Designing a minibinder against a VapC family toxin

The target is a type II toxin-antitoxin system VapC family toxin from the Bacteroidota/Chlorobiota group: MIYLIDTHVFLWWVQKPEHLSKAAFQAIEDNSNTIYVSTAVAWEINIKMANNKLEAPENILSYVESNRFIPLDINYSHANALLELPEIHTDPFDRIQIAQAHVEDVTFVTRDTQILKYDLINTIKA

The starting design is a 65-residue minibinder: MDDPFDYSDEEMEESAARFVEMLREARAARGGSPEEDAEIIARRAAGFKAFWSAQRKVRERRRRQ

Computed backbone of the complex, before any changes:
Amino acid sequence: MIYLIDTHVFLWWVQKPEHLSKAAFQAIEDNSNTIYVSTAVAWEINIKMANNKLEAPENILSYVESNRFIPLDINYSHANALLELPEIHTDPFDRIQIAQAHVEDVTFVTRDTQILKYDLINTIKA
Amino acid sequence: MDDPFDYSDEEMEESAARFVEMLREARAARGGSPEEDAEIIARRAAGFKAFWSAQRKVRERRRRQ
Repeated sequence: MIYLIDTHVFLWWVQKPEHLSKAAFQAIEDNSNTIYVSTAVAWEINIKMANNKLEAPENILSYVESNRFIPLDINYSHANALLELPEIHTDPFDRIQIAQAHVEDVTFVTRDTQILKYDLINTIKA
Repeated sequence: MDDPFDYSDEEMEESAARFVEMLREARAARGGSPEEDAEIIARRAAGFKAFWSAQRKVRERRRRQ
């Protein structure tokens, strides 16, 4: 199975994995699964750290690789797919990840109940 | 400034122990090899604790500023 995890799921995994749903924990833990992390996650984390809205080690993004997660770069197909998204969710960091999950046909792991409303993607509630 | 993920050393060790148990349960449910599980679980636990060590240093630096 191939999953894309959002910013909150990544942060919970590295800090408080016991707060994740059983389904999300099992999906991430299973070495046979592929776990993508969007570059949008890196972007959001760095903005929040720069604005003092997130307190984390400077090397937080090295935990993407050390956890065997794979960076998923944003490309033109992902950006163009934003036009296909209903106006359910307005956060640009979440919208680009929804578009990536749609284009790449992967399951999006999120706790955001608004994202669970997107019919064009498969989701796991974290 | 409250960090919702700020744990004491004792709370961190409790969280690490819960993480290990969750890993064991998930791998046992898939019929994992006991020898293979022990090494994978040890690596993930070490990474978790390394993160908490780094996080503690960030908090200490912020208190000095």

The binder has an N-terminal loop and two helices. Helix 1 lies across the target's nonpolar W13, P17 and F25 and reaches its acidic E29 and D30. Helix 2 covers target V14, Q15, P57 and Y63 and extends toward E55. All structures and binding outcomes here are computed, and none is measured. Each variant makes replacements in the running best, which is initially the starting design.

Q: What happens when F19N and R30K are made together in helix 1?

A: The variant ranks worse. Binder F19 rests against target W13, P17 and F25, whereas the small, polar asparagine reaches only P17. Binder K30 keeps arginine's salt bridges to target E29 and D30 but loses its packing against D30. Reduced nonpolar contact is a plausible cause, though neither replacement is tested alone.

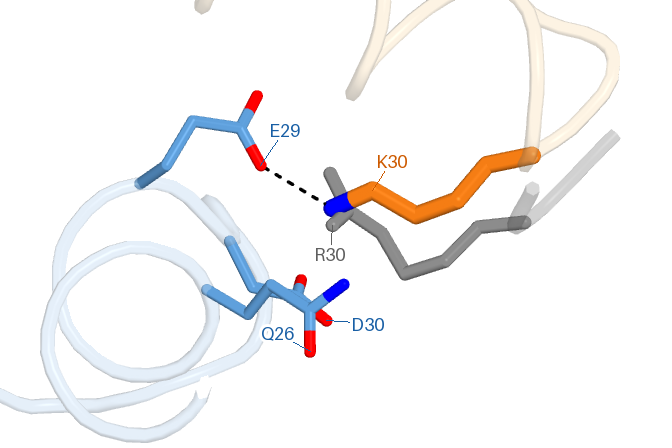
R30K is shown with the old side chain gray, the new one orange, and target Q26, E29 and D30 blue. These views use one predicted model apiece and draw its polar contacts as dashes; a bond that most other predictions lack is treated as absent in the text.

Q: How does R30N fare by itself?

A: It is predicted to diminish binding sharply. No reliable bound arrangement emerges, so the new contacts are unknown. Asparagine is short and neutral and cannot reproduce arginine's salt bridges to target E29 and D30, which may contribute.

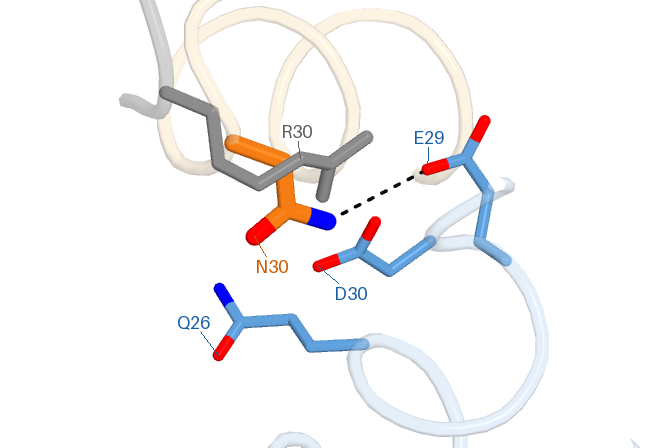
R30N is shown beside target Q26, E29 and D30.

Q: What does L23F, in helix 1, do?

A: It ranks far worse. Binder L23 sits against target F25 and E29, and the phenylalanine variant cannot be placed with confidence. The ring may be too bulky for the space leucine fills.

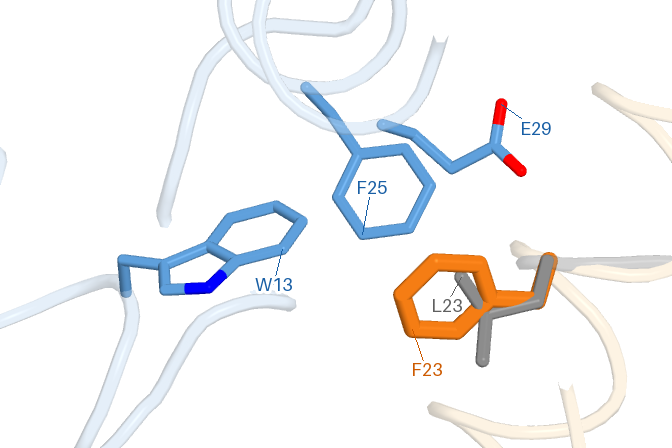
L23F appears with target W13, F25 and E29.

Q: What is the effect of F51Y in helix 2?

A: It is predicted to boost binding and enters the running best. Tyrosine preserves phenylalanine's packing against target V14, Q15, P57, I60 and Y63 and adds a hydrogen bond to Q15. The gain probably comes from a hydroxyl finding a polar partner while the ring stays seated.

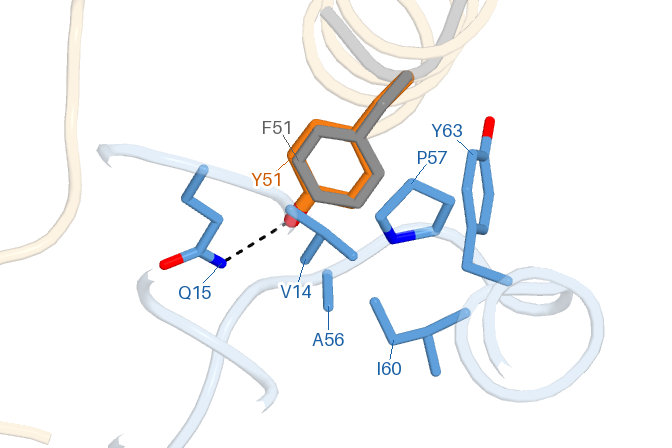
F51Y is shown among target V14, Q15, P57, I60 and Y63.

Q: How does Q55S, one turn along helix 2, compare?

A: This variant ranks better, so the running best now carries F51Y and Q55S. Binder Q55 hydrogen-bonds to the backbone of target E55 and leans on P57, while serine only grazes that area. Binder R62 gains a hydrogen bond to the backbone of target M49, but binder Y51 loses its hydrogen bonds to target Q15 and Y63 and its contact with I60. A smaller side chain may let the helix settle differently, though these mixed changes do not clearly explain the gain.

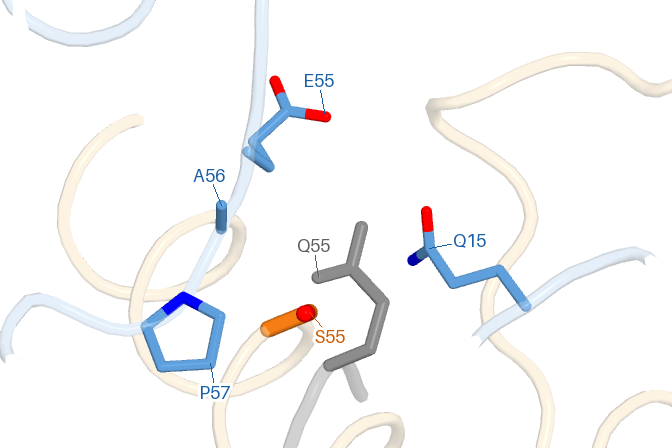
Q55S is drawn with target Q15, E55, A56 and P57.

Q: What follows from F48M in helix 2?

A: Predicted binding diminishes. Binder F48 covers target V14, Q15 and P17, and methionine gives up V14. A flexible chain seems to fill this patch less well than a broad ring.

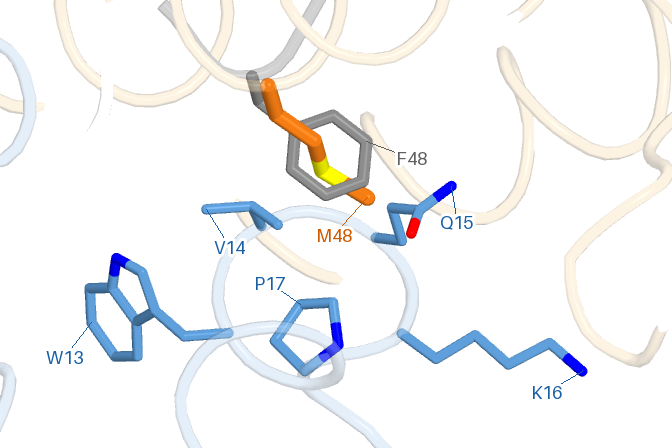
F48M appears beside target V14, Q15 and P17.

Q: Where does R61D, near the end of helix 2, rank?

A: It ranks worse. Binder R61 brushes target E58, and aspartate makes no lasting contact. Reversing the charge near an acidic stretch of the target may be unfavorable even with so little direct contact.

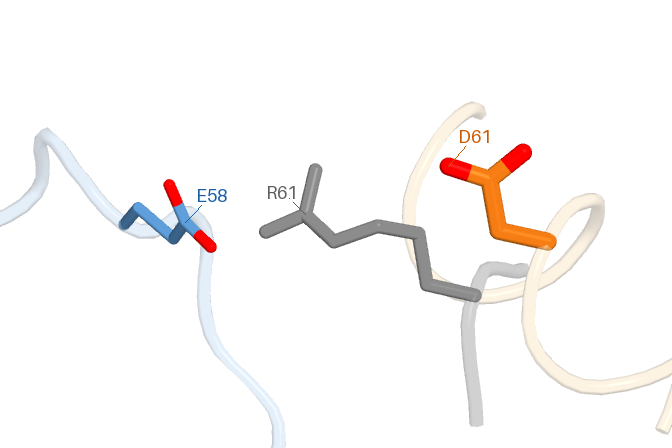
R61D is shown with target E58.

Q: What does Y51H do in helix 2?

A: The replacement is predicted to diminish binding greatly. Binder Y51 nestles among target V14, Q15, P57 and Y63, and with histidine the complex has no dependable geometry. The smaller, more polar ring probably suits this largely nonpolar pocket poorly.

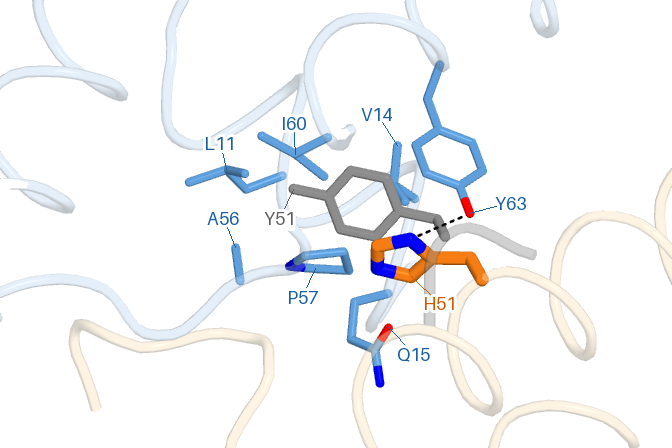
Y51H is drawn among target V14, Q15, P57 and Y63.

Q: How does R30N fare with F51Y and Q55S in place?

A: Again it ranks far worse. This time binder N30 is seen hydrogen-bonding to target E29 and touching D30, without arginine's salt bridges. A neutral hydrogen bond appears to be a poor substitute at this acidic edge.

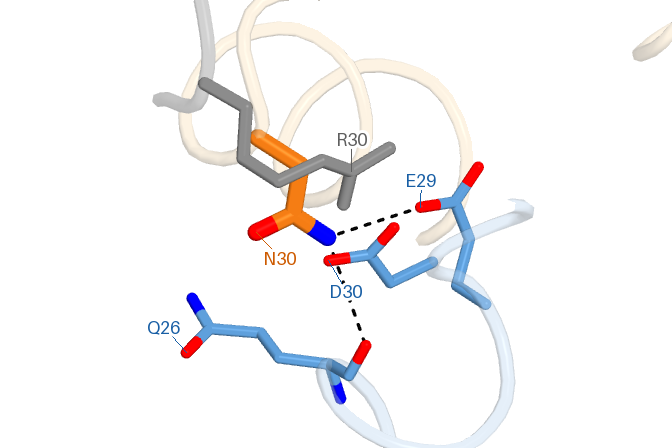
R30N appears next to target Q26, E29 and D30.

Q: What happens when Y51F restores the original ring?

A: The ranking is about the same, and the running best keeps Y51. Phenylalanine retains the packing against target V14, Q15, P57 and Y63 and adds F10. Tyrosine's hydrogen bond to target Q15 is already absent after Q55S, which may explain why its hydroxyl now matters little.

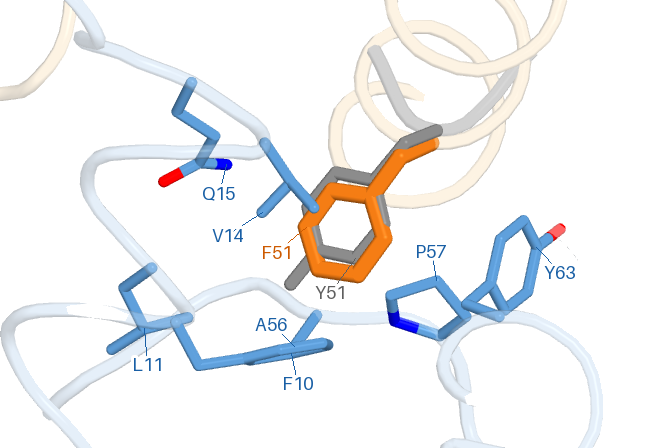
Y51F is shown with target F10, V14, Q15, P57 and Y63.

Q: What is the result of M22I in helix 1?

A: The design ranks far worse. Binder M22 lies along target P17, E18 and F25, while the variant's position on the target is uncertain. Isoleucine is also nonpolar, but it branches close to the backbone and may lack methionine's reach and flexibility.

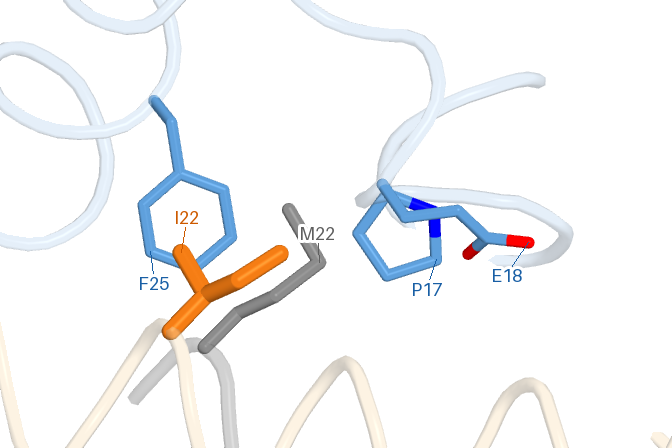
M22I is drawn beside target P17, E18 and F25.

Q: How do D2R in the loop and R30L in helix 1 perform together?

A: Predicted binding is essentially unchanged, and neither is carried forward. Binder position 2 has no persistent target contact before or after. Leucine loses the salt bridges to target E29 and D30 but still presses against D30. Its packing, or the added positive charge at binder position 2, might compensate, but the pair cannot separate these possibilities.

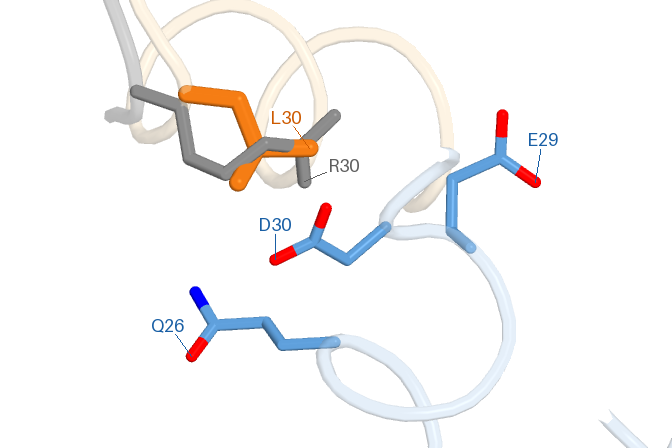
R30L is shown near target Q26, E29 and D30.

Q: What about M22P in helix 1 combined with R61Y in helix 2?

A: The pair ranks far worse and yields no trustworthy complex. It removes the methionine that meets target P17, E18 and F25, along with the arginine that skims target E58. Proline tends to disrupt helices and is a likely culprit, although its effect is not isolated.

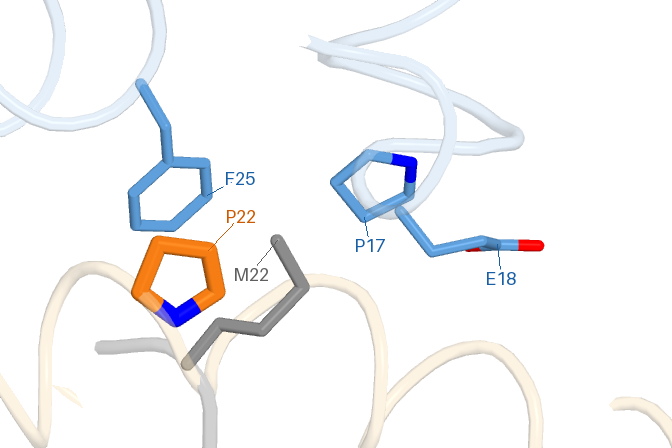
M22P is shown with target P17, E18 and F25, with the variant laid onto the earlier design's pose.

Q: What comes of V58K and R59A in helix 2?

A: Together they are predicted to diminish binding substantially. Both original side chains rest on target E55. Lysine instead meets target E58 and hydrogen-bonds to the backbone of A56, while alanine hardly reaches E55. Binder R62 also loses contacts with target M49 and N52, suggesting that the pair unsettles this end of the helix.

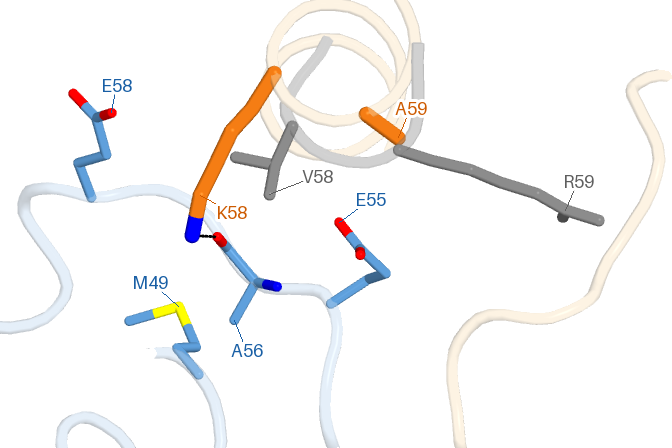
V58K and R59A appear with target M49, E55, A56 and E58.

Q: How does R27K in helix 1 compare?

A: It ranks worse. Lysine keeps arginine's packing and salt bridge with target E29, so the local contacts do not explain the result. Binder R44 loses its salt bridge and hydrogen bond to that same glutamate, hinting at an indirect cost.

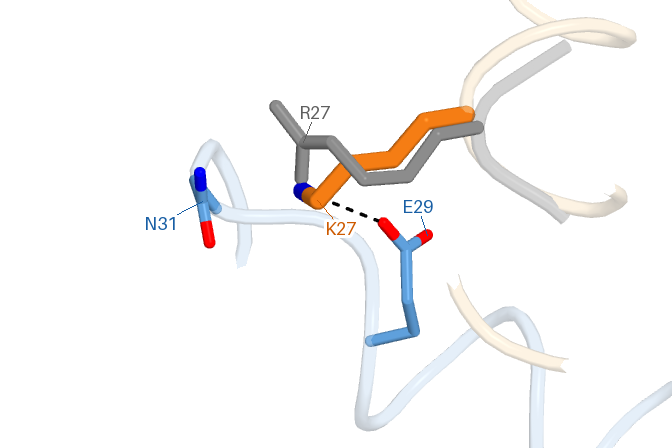
R27K is drawn with target E29 and N31.

Q: What does R30V do in helix 1?

A: Valine is predicted to diminish binding. Arginine's interactions with target E29 and D30 disappear, and the short, neutral side chain finds no stable contact there. It probably offers neither the charge of arginine nor the reach of leucine.

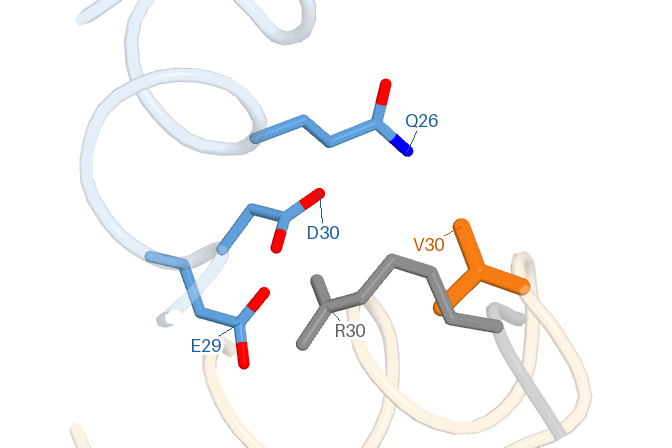
R30V appears alongside target Q26, E29 and D30.

Q: Where does R44N in helix 2 rank?

A: It ranks far worse, with no reliable placement on the target. Binder R44 forms a salt bridge with target E29 and hydrogen-bonds to its backbone and to N31. Asparagine likely cannot sustain this network, a loss that seems to outweigh any relief from repulsion by target R68.

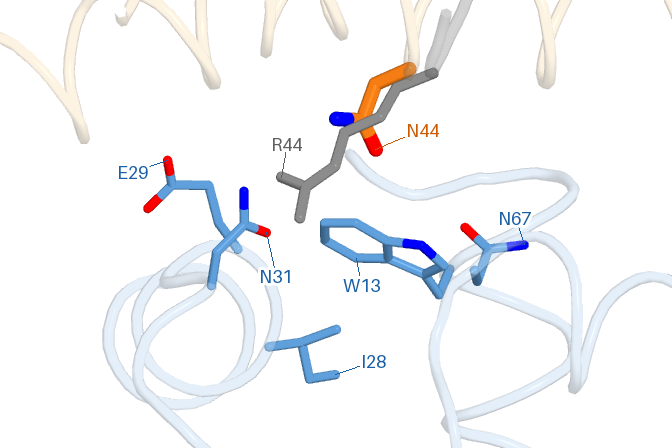
R44N is shown with target W13, I28, E29, N31 and N67.

Q: What happens with P4E and D6N in the N-terminal loop?

A: The pair is predicted to boost binding greatly and joins the running best. Beforehand, neither binder P4 nor D6 holds a steady contact. Now binder N6 hydrogen-bonds to the backbones of target K53 and E55 and packs against L54 and E55, while binder E4 just brushes target H8 and W12. Binder M1 gains contact with target T7 and E44, and binder F5 with target H8, although binder V58 and R62 lose interactions with target E55. The loop appears to dock more fully, perhaps because neutral asparagine approaches target E55 more easily than aspartate, but neither replacement can be credited alone.

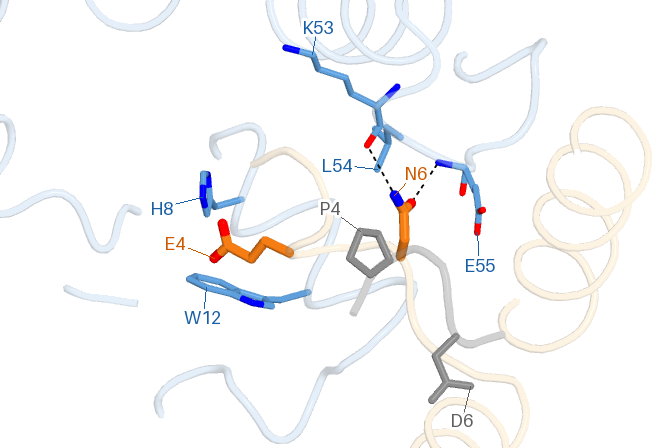
D6N and P4E are shown with target H8, W12, K53, L54 and E55, with the old binder laid onto the new pose.

The overall best design carries P4E, D6N, F51Y and Q55S, ranks far better than the start, and has a confidently predicted interface: MDDEFNYSDEEMEESAARFVEMLREARAARGGSPEEDAEIIARRAAGFKAYWSASRKVRERRRRQ

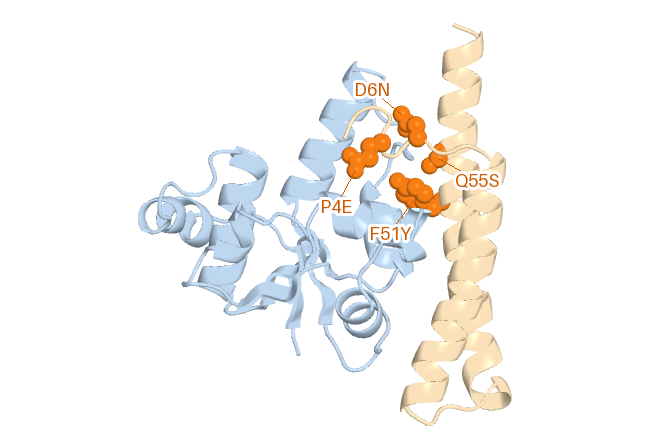
The final complex shows the target in pale blue and the binder in pale orange, with side chains that differ from the start as orange spheres.

Against this target, the predictions favor a closely fitted nonpolar center. Binder F19, M22 and L23 cover the surface around target F25, while F48 and either tyrosine or phenylalanine at binder position 51 cover the region around target V14. Shape matters as well as hydrophobicity, since L23F, M22I and F48M all diminish predicted binding.

Around that center, the predictions favor arginines at binder positions 27, 30 and 44, facing the acidic patch at target E29 and D30. Leucine at position 30 is tolerated in combination with D2R. Further along helix 2, they favor a small serine at 55 with V58, R59, R61 and R62 retained. In the loop, they favor E4 together with N6, whose neutral amide suits the target's backbone. The choices to avoid in the binder are asparagine or valine at 30, lysine at 27, asparagine at 44, histidine at 51, negative charge at 61 and, probably, proline within helix 1.